The target, cobyrinic acid a,c-diamide synthase from Gammaproteobacteria: MIIALASNKGGVGKTTLAINLAGRFAQTGSTVLIDADPQRSSSHWATLQDADALVRVEPLSDRSAVRQLCQQHSHVIFDCPPSIDHPDSRLAVSEAEVVLIPVLPSPLDLWATLAVSDTLAGDQVPIRIVLNQVESRTRLSKDAEEILDQLQLQAFNTRIHRRVAYRNAILDGLTVDQIGRPGREAASEIEALFHEIQS

The starting nanobody: DVQLVESGGGLVQPGGSLRLSCAASGDLSNIIPMGWYRQAPGKQRELVATIFRSGITDYADSVKGRFTISRDNAKNTVYLQMNSLRPEDTAVYYCNAYKRLSRTEFTDYWGQGTLVTVSS

In silico complex, binder last:
Amino acid sequence: MIIALASNKGGVGKTTLAINLAGRFAQTGSTVLIDADPQRSSSHWATLQDADALVRVEPLSDRSAVRQLCQQHSHVIFDCPPSIDHPDSRLAVSEAEVVLIPVLPSPLDLWATLAVSDTLAGDQVPIRIVLNQVESRTRLSKDAEEILDQLQLQAFNTRIHRRVAYRNAILDGLTVDQIGRPGREAASEIEALFHEIQS
Amino acid sequence: DVQLVESGGGLVQPGGSLRLSCAASGDLSNIIPMGWYRQAPGKQRELVATIFRSGITDYADSVKGRFTISRDNAKNTVYLQMNSLRPEDTAVYYCNAYKRLSRTEFTDYWGQGTLVTVSS
Repeated sequence: MIIALASNKGGVGKTTLAINLAGRFAQTGSTVLIDADPQRSSSHWATLQDADALVRVEPLSDRSAVRQLCQQHSHVIFDCPPSIDHPDSRLAVSEAEVVLIPVLPSPLDLWATLAVSDTLAGDQVPIRIVLNQVESRTRLSKDAEEILDQLQLQAFNTRIHRRVAYRNAILDGLTVDQIGRPGREAASEIEALFHEIQS
Repeated sequence: DVQLVESGGGLVQPGGSLRLSCAASGDLSNIIPMGWYRQAPGKQRELVATIFRSGITDYADSVKGRFTISRDNAKNTVYLQMNSLRPEDTAVYYCNAYKRLSRTEFTDYWGQGTLVTVSS
């Protein structure tokens, strides 16, 4: 499966989601996470991994190298720059079977996502919205739910919650399914997203 | 294998303090987090506090600000300092270590538990 995580702003949890999805896909086949983000956060995370880690992380170099990785691995996940128009984002989208857009659950961020969805519509790749950093004990505002209704065919049902487990796993060079009971709820929602992506 | 031995439990009045210890021995390589769990009579075992190998800690909401988890690497011991104890803190407290056995295999190790009773 070839997946691109894309956004038009930083701070939406894109890299955390890419790392944890790559960890889950790596349990079903060889998986590479292609780091195209200028901050290199997933490459830094990879330096914290144990030597026999499941997830291979490679920098994005050129189209030929990208196509080789896509041929060599069962699963490829792109961690794109925080701009859809960036050449590396366009390359990732051109190779992807699905584009995931993580979005904060605020009306303003959801509103901005409608424009991103329209921009990518011409690429003929499926675009799916993932609500991220959702508060576990809070319902969305009416405005946020109305915007989600406009996006309903594009949004996953799985919501990724704001959890300290995500930060704690990353700081140890791990994914949330590798930290035991402290990561159980986070691992469960990553599992649900993993299945929903493939449905 | 890993062995975990808890100590420090006992009877204490509300508002009192206790310090639990968890001495770890055996093959301590590749332990990821260690933590404290508790189980009150008729209830499920619940996570209380976690300390990760990075040193980061996390707590259940019910104990934040009252309990502190810490580690002494020289003694291979994890502690739980429990302050401002309440009757609802009454439980058997268990130490846990989560260990990576291989690239894809992980397991839990549990201590025998130590009883904490908070009552007048």

The site combined helical target residues, including Val164, Asn168, Leu171, Asp172, Gln178 and Ile179, with loops bearing Asp50, Asp52, Leu54 and Gly180 to Pro182. Numbering is sequential along each chain, without antibody conventions. All structures and outcomes were computer predictions, with binding judged by a modelled interface score and never measured. Each variant was built on, and compared with, the best design so far, called the template.

The first variant put aspartate in place of the binder's Phe52, a CDR2 residue that lay against target Asn168 and Ile179. Predicted affinity was far lower, and no reliable binding arrangement emerged. A small charged group was probably a poor substitute for a ring covering nonpolar surface, especially near the target's acidic Asp172.

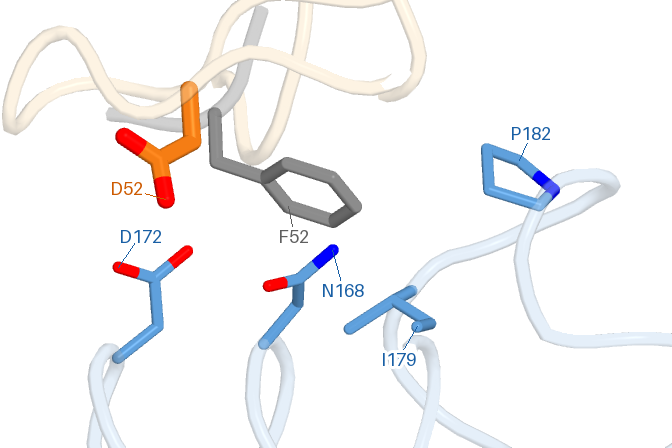
Aspartate in place of Phe52, overlaid on the template's pose near target Asn168, Asp172, Ile179 and Pro182, with the old side chain gray, the new orange and target residues blue. In every panel, a dashed line is a polar contact in that particular model; a bond that most other predictions lack is treated as absent in the text.

The second variant had methionine in place of Ser54, threonine in place of Ile56 and tyrosine in place of Asp58. These CDR2 residues had, respectively, hydrogen-bonded to target Asp172, rested on Leu171, and grazed Val164 and Asn168. The variant was inferior by the score. Thr56 gained a hydrogen bond to target Asn168 and Tyr58 leaned on Val164, but Met54 kept only the backbone bond to Asp172. Losing the serine hydroxyl may have outweighed the gains.

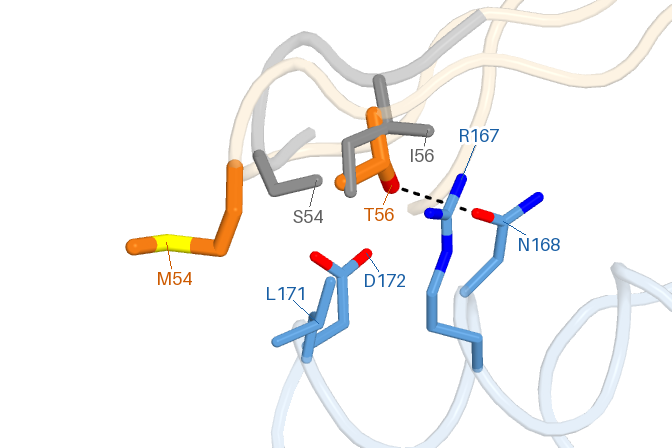
Threonine in place of Ile56 and methionine in place of Ser54, near target Asn168, Leu171 and Asp172.

Next came histidine in place of CDR1 Pro33, with tyrosines in place of Phe52 and Arg53. The first two had contacted target Ile179, while the arginine formed a salt bridge with Asp50 and bonded to the Asp172 backbone. The combination was computed to be highly unfavorable. With no dependable pose, the cause could not be traced to one change.

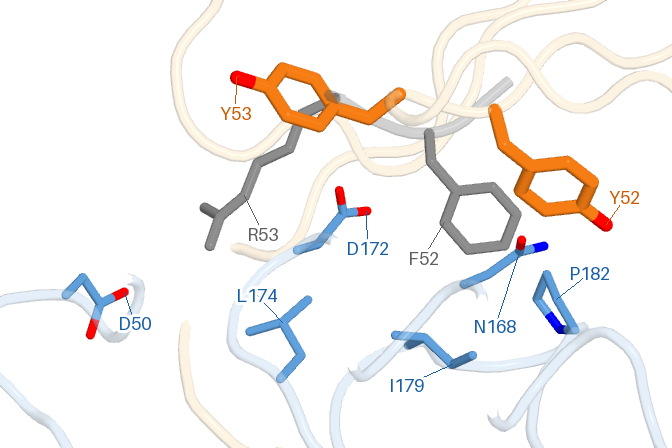
Tyrosines in place of Phe52 and Arg53, near target Asp50, Asn168, Asp172 and Ile179.

The fourth variant placed arginine at Asn30, which had no stable contact, lysine at Arg103 and tyrosine at Thr104. Both of these CDR3 residues had touched target Leu54, and Arg103 also Asp52. The changes were predicted to boost binding, and this became the template. Arg30 formed salt bridges with target Asp50 and Asp52, Lys103 made a backbone hydrogen bond to Asp52, and Tyr104 lay on Leu54. Charge pairing and a broader nonpolar face were both plausible contributors.

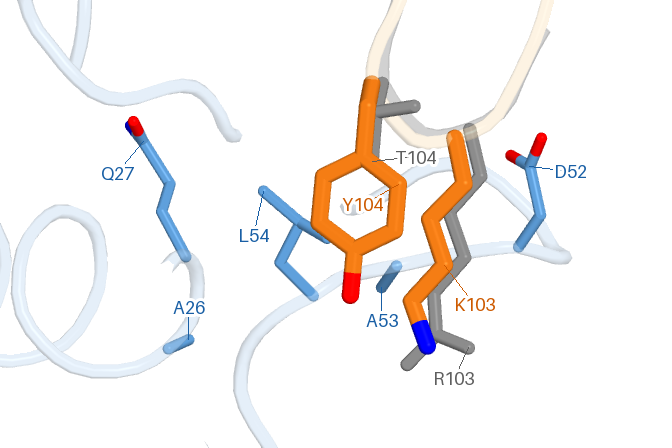
Lysine in place of Arg103 and tyrosine in place of Thr104, beside target Asp52 and Leu54.

In CDR3, leucine was then tried in place of Tyr98, lysine in place of Ser102 and methionine in place of Phe106. The originals had covered target Ile179 and Gly180, brushed Asp52, and rested on Gln178, respectively. Predicted affinity fell steeply. Leu98 no longer covered Gly180, while the other two kept similar contacts, suggesting that a flat ring suited the exposed backbone of that target glycine.

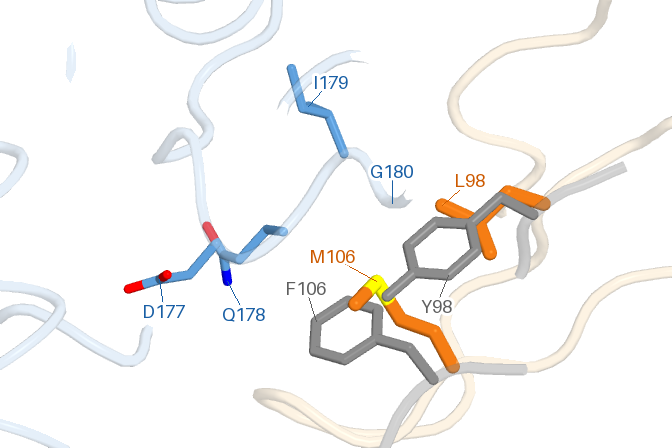
Leucine in place of Tyr98 and methionine in place of Phe106, by target Gln178, Ile179 and Gly180.

The sixth variant carried only methionine in place of the binder's Asp58, which in this template contacted target Val164. The change was predicted to be deleterious. Met58 shifted to target Pro182, which lost its contact with framework Leu47, so the longer side chain may have displaced existing packing.

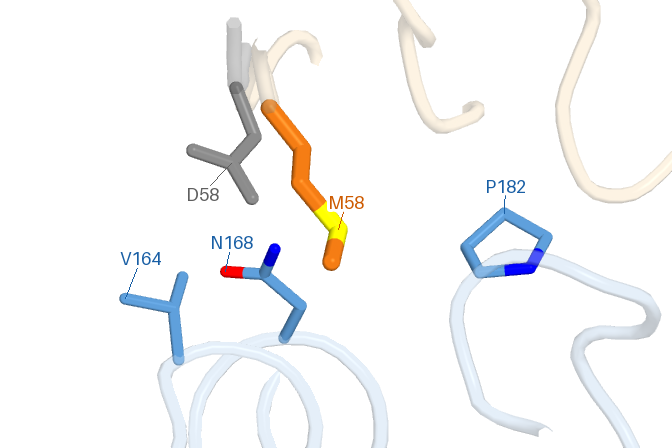
Methionine in place of Asp58, near target Val164, Asn168 and Pro182.

Another single change put glycine in place of CDR2 Ile56, which had leaned on target Leu171. Predicted affinity was higher, and the glycine was carried forward. It only skimmed target Asn168, so new contacts did not explain the gain. Removing a branched side chain may have relieved crowding or eased the CDR2 turn.

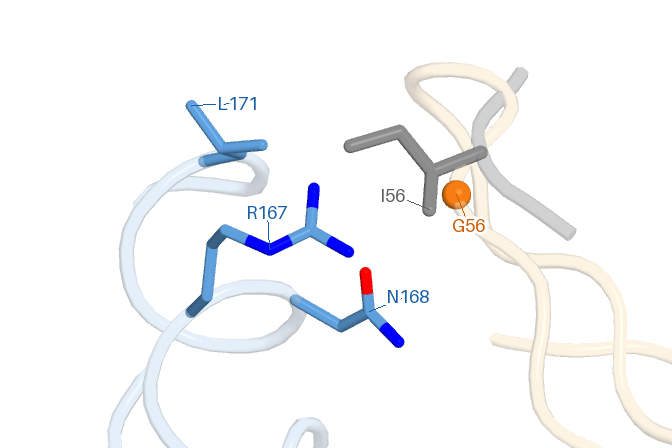
Glycine in place of Ile56, near target Arg167, Asn168 and Leu171.

The eighth variant combined asparagine in place of Met34, valine in place of Thr50 and tyrosine in place of Phe106. Met34 had no lasting target contact, Thr50 touched target Pro182, and Phe106 touched Gln178. This set was predicted to diminish binding. Both contacts survived and Tyr106 added a hydrogen bond to Gln178, leaving the loss unexplained at the interface. Position 34 usually faces a nanobody's core, where asparagine could have unsettled CDR1.

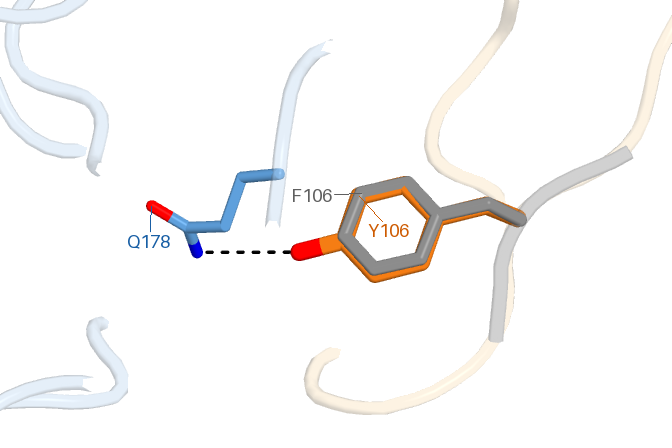
Tyrosine in place of Phe106, beside target Gln178.

Glutamate was next put in place of the binder's Arg30, the salt-bridge partner of target Asp50 and Asp52. The result was inferior by the score. Glu30 sat close to Asp50, where like charges presumably repelled, and the binder's Lys103 lost its backbone bond to Asp52.

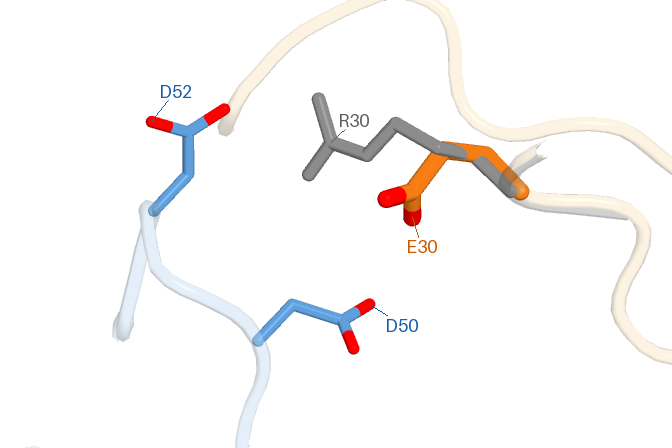
Glutamate in place of Arg30, near target Asp50 and Asp52.

The tenth variant had isoleucine in place of Phe52, asparagine in place of Lys103 and valine in place of Tyr104. The phenylalanine had spanned target Asn168, Ile179 and Pro182; the other two lay on Leu54, with the lysine also bonded to Asp52. Predicted binding weakened greatly. Asn103 still engaged the target loop, but Ile52 lost Ile179 and Pro182, and Val104 scarcely reached Leu54. Reduced nonpolar coverage was the likely cost.

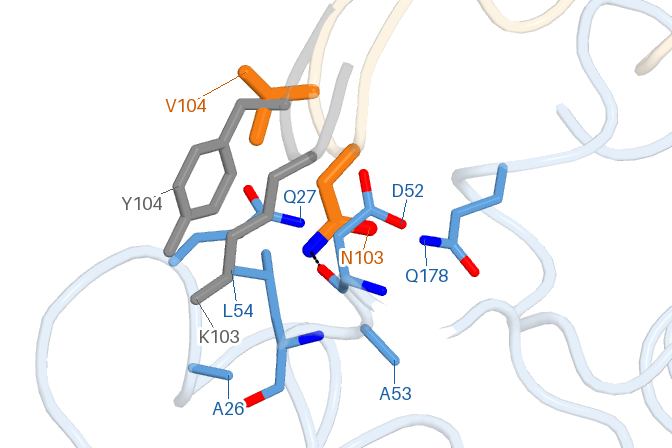
Asparagine in place of Lys103 and valine in place of Tyr104, near target Asp52, Ala53 and Leu54.

Lysines in place of Arg30 and Tyr104 were then joined by tyrosine in place of Arg53. Both arginines had paired with target Asp50, Arg30 also with Asp52 and Arg53 with Asp172 through hydrogen bonds, while Tyr104 covered Leu54. The trio was computed to be unfavorable. Lys30 bridged only to Asp52, Tyr53 kept one backbone bond to Asp172, and Lys104 stayed on Leu54. Losing both salt bridges to Asp50 may have mattered.

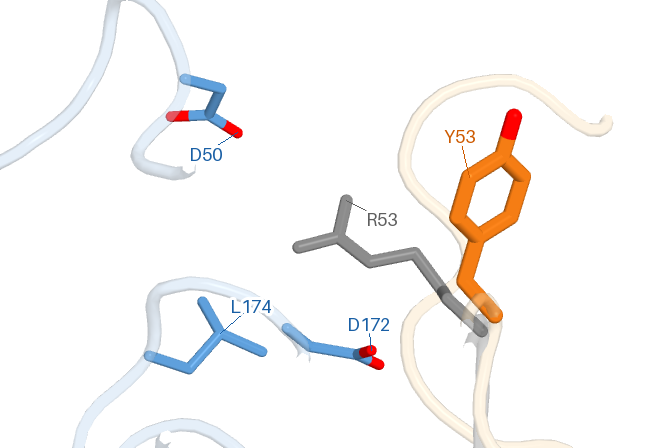
Tyrosine in place of Arg53, near target Asp50, Asp172 and Leu174.

The twelfth variant brought tyrosine in place of Arg30, lysine in place of Gly56 and histidine in place of Tyr104. The originals had, in turn, bridged target Asp50 and Asp52, skimmed Asn168 and covered Leu54. Predicted affinity was lower. Tyr30 rested against Asp50, His104 remained on Leu54, and Lys56 restored contact with Leu171, possibly bringing back the crowding that glycine had relieved.

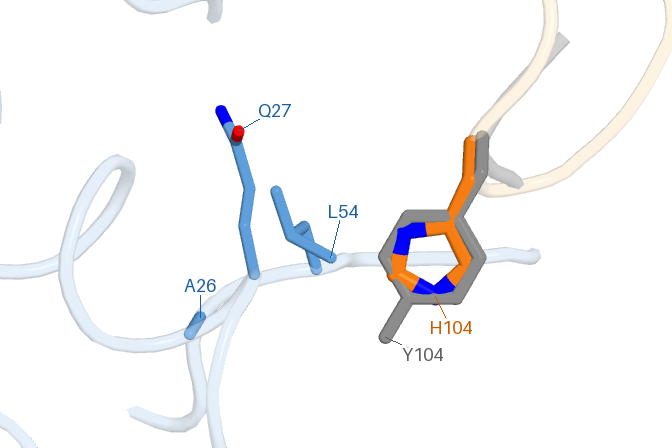
Histidine in place of Tyr104, near target Ala26, Gln27 and Leu54.

Glycine in place of Arg30, asparagine in place of Tyr104 and tyrosine in place of Phe106 altered the partners of the target's Asp50–Asp52 pair, Leu54 and Gln178, respectively. Together they were predicted to be neutral, and the template stood. Gly30 lost the salt bridges and Asn104 hardly met Leu54, while Tyr106 hydrogen-bonded to Gln178. Either that bond compensated, or the lost contacts had been worth little.

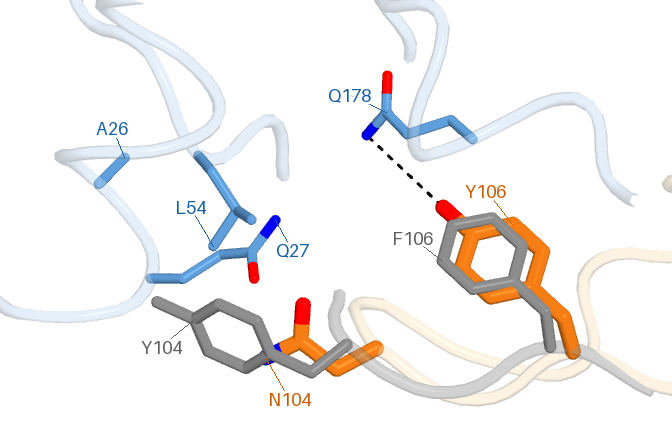
Asparagine in place of Tyr104 and tyrosine in place of Phe106, near target Leu54 and Gln178.

The fourteenth variant put leucines in place of Phe52, Tyr98 and Ser102. Both rings had lain on target Ile179, Phe52 also on Asn168 and Pro182, and Tyr98 on Gly180; the serine just brushed Asp52. The variant was far inferior by the score. Leu52 lost Pro182, Leu98 made only glancing contact, and Leu102 added little. Hydrophobicity without the breadth of a ring appeared insufficient here.

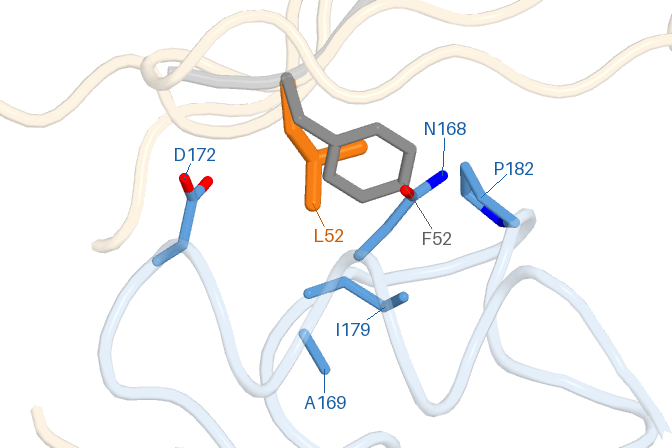
Leucine in place of Phe52, near target Asn168, Asp172, Ile179 and Pro182.

Serine in place of Pro33, which now only grazed target Ile179 and Pro182, was combined with valine in place of Thr50 and tyrosine in place of Phe106, the partners of Pro182 and Gln178. This was predicted to be beneficial and became the template. Ser33 had no persistent contact, Val50 met Pro182, and Tyr106 again bonded to Gln178. The eighth variant differed only in having Pro33 and Asn34, so its Asn34 was probably harmful, this variant's Ser33 helpful, or both.

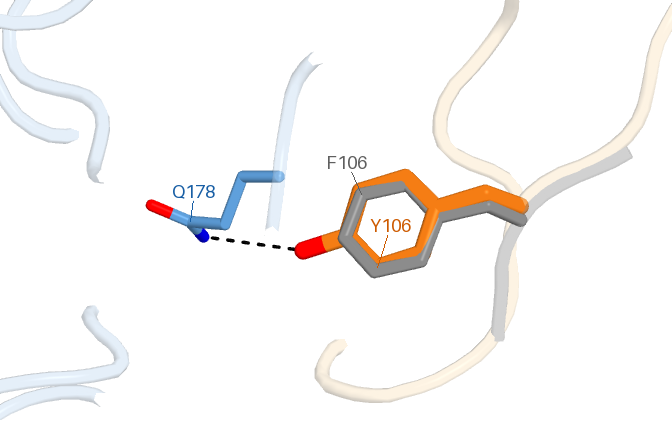
Tyrosine in place of Phe106, next to target Gln178.

Lysine was then tested alone in place of the binder's Arg30, which still bridged target Asp50 and Asp52. Predicted affinity was essentially unchanged, and arginine was retained. Lys30 held no stable contact, implying that these salt bridges contributed little and that glutamate had suffered mainly from repulsion.

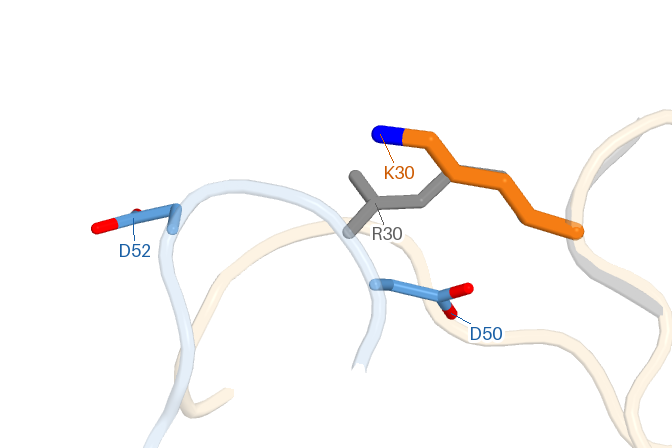
Lysine in place of Arg30, near target Asp50 and Asp52.

The seventeenth variant had tryptophan in place of Phe52, threonine in place of Ser54 and alanine in place of Gly56. These had covered target Asn168, Ile179 and Pro182, hydrogen-bonded to Asp172, and skimmed Asn168, respectively. The changes were predicted to be strongly deleterious, and no convincing pose was found. Each added bulk, perhaps more than CDR2 could fit against the target helix.

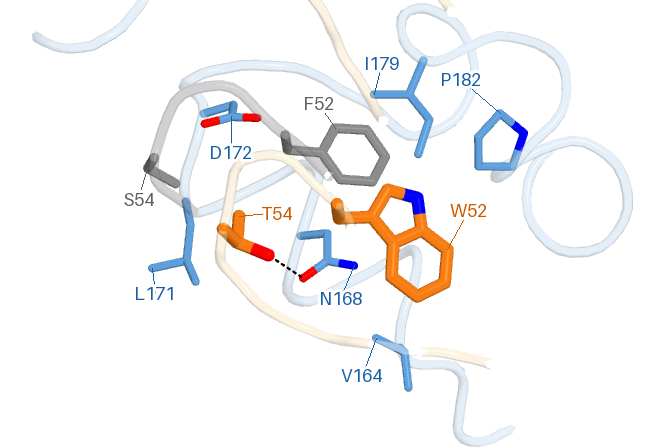
Tryptophan in place of Phe52 and threonine in place of Ser54, near target Asn168, Asp172 and Ile179.

The best design overall was the fifteenth variant, which had a confidently modelled interface and was far superior to the start by the score. It carried the new residues Arg30, Ser33, Val50, Gly56, Lys103, Tyr104 and Tyr106.

Its sequence: DVQLVESGGGLVQPGGSLRLSCAASGDLSRIISMGWYRQAPGKQRELVAVIFRSGGTDYADSVKGRFTISRDNAKNTVYLQMNSLRPEDTAVYYCNAYKRLSKYEYTDYWGQGTLVTVSS

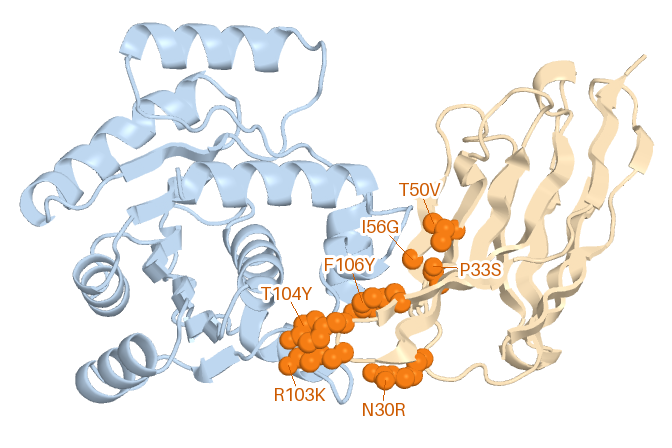
The final complex, with the target pale blue, the binder pale orange and side chains differing from the start as orange spheres.

The predictions favored aromatic cover for the target's Ile179–Pro182 stretch, supplied by binder Phe52 and Tyr98 and flanked by Ile32, Tyr37, Leu47, Val50 and Trp110. Every variant replacing either ring fared much worse, although only aspartate at 52 was tested alone. Along the target helix, they favored glycine at binder position 56, aspartate over methionine at 58, and Arg53 and Ser54 hydrogen-bonding to Asp172. Tyrosine at 106 offered target Gln178 both packing and a hydrogen bond, though its benefit was never isolated. The target's Asp50–Asp52 loop suited basic neighbors such as binder Arg100, but position 30 did not appear to need a salt bridge. The predictions argued against an acid at binder position 30 or 52 and, less directly, against added bulk in CDR2 or asparagine at 34.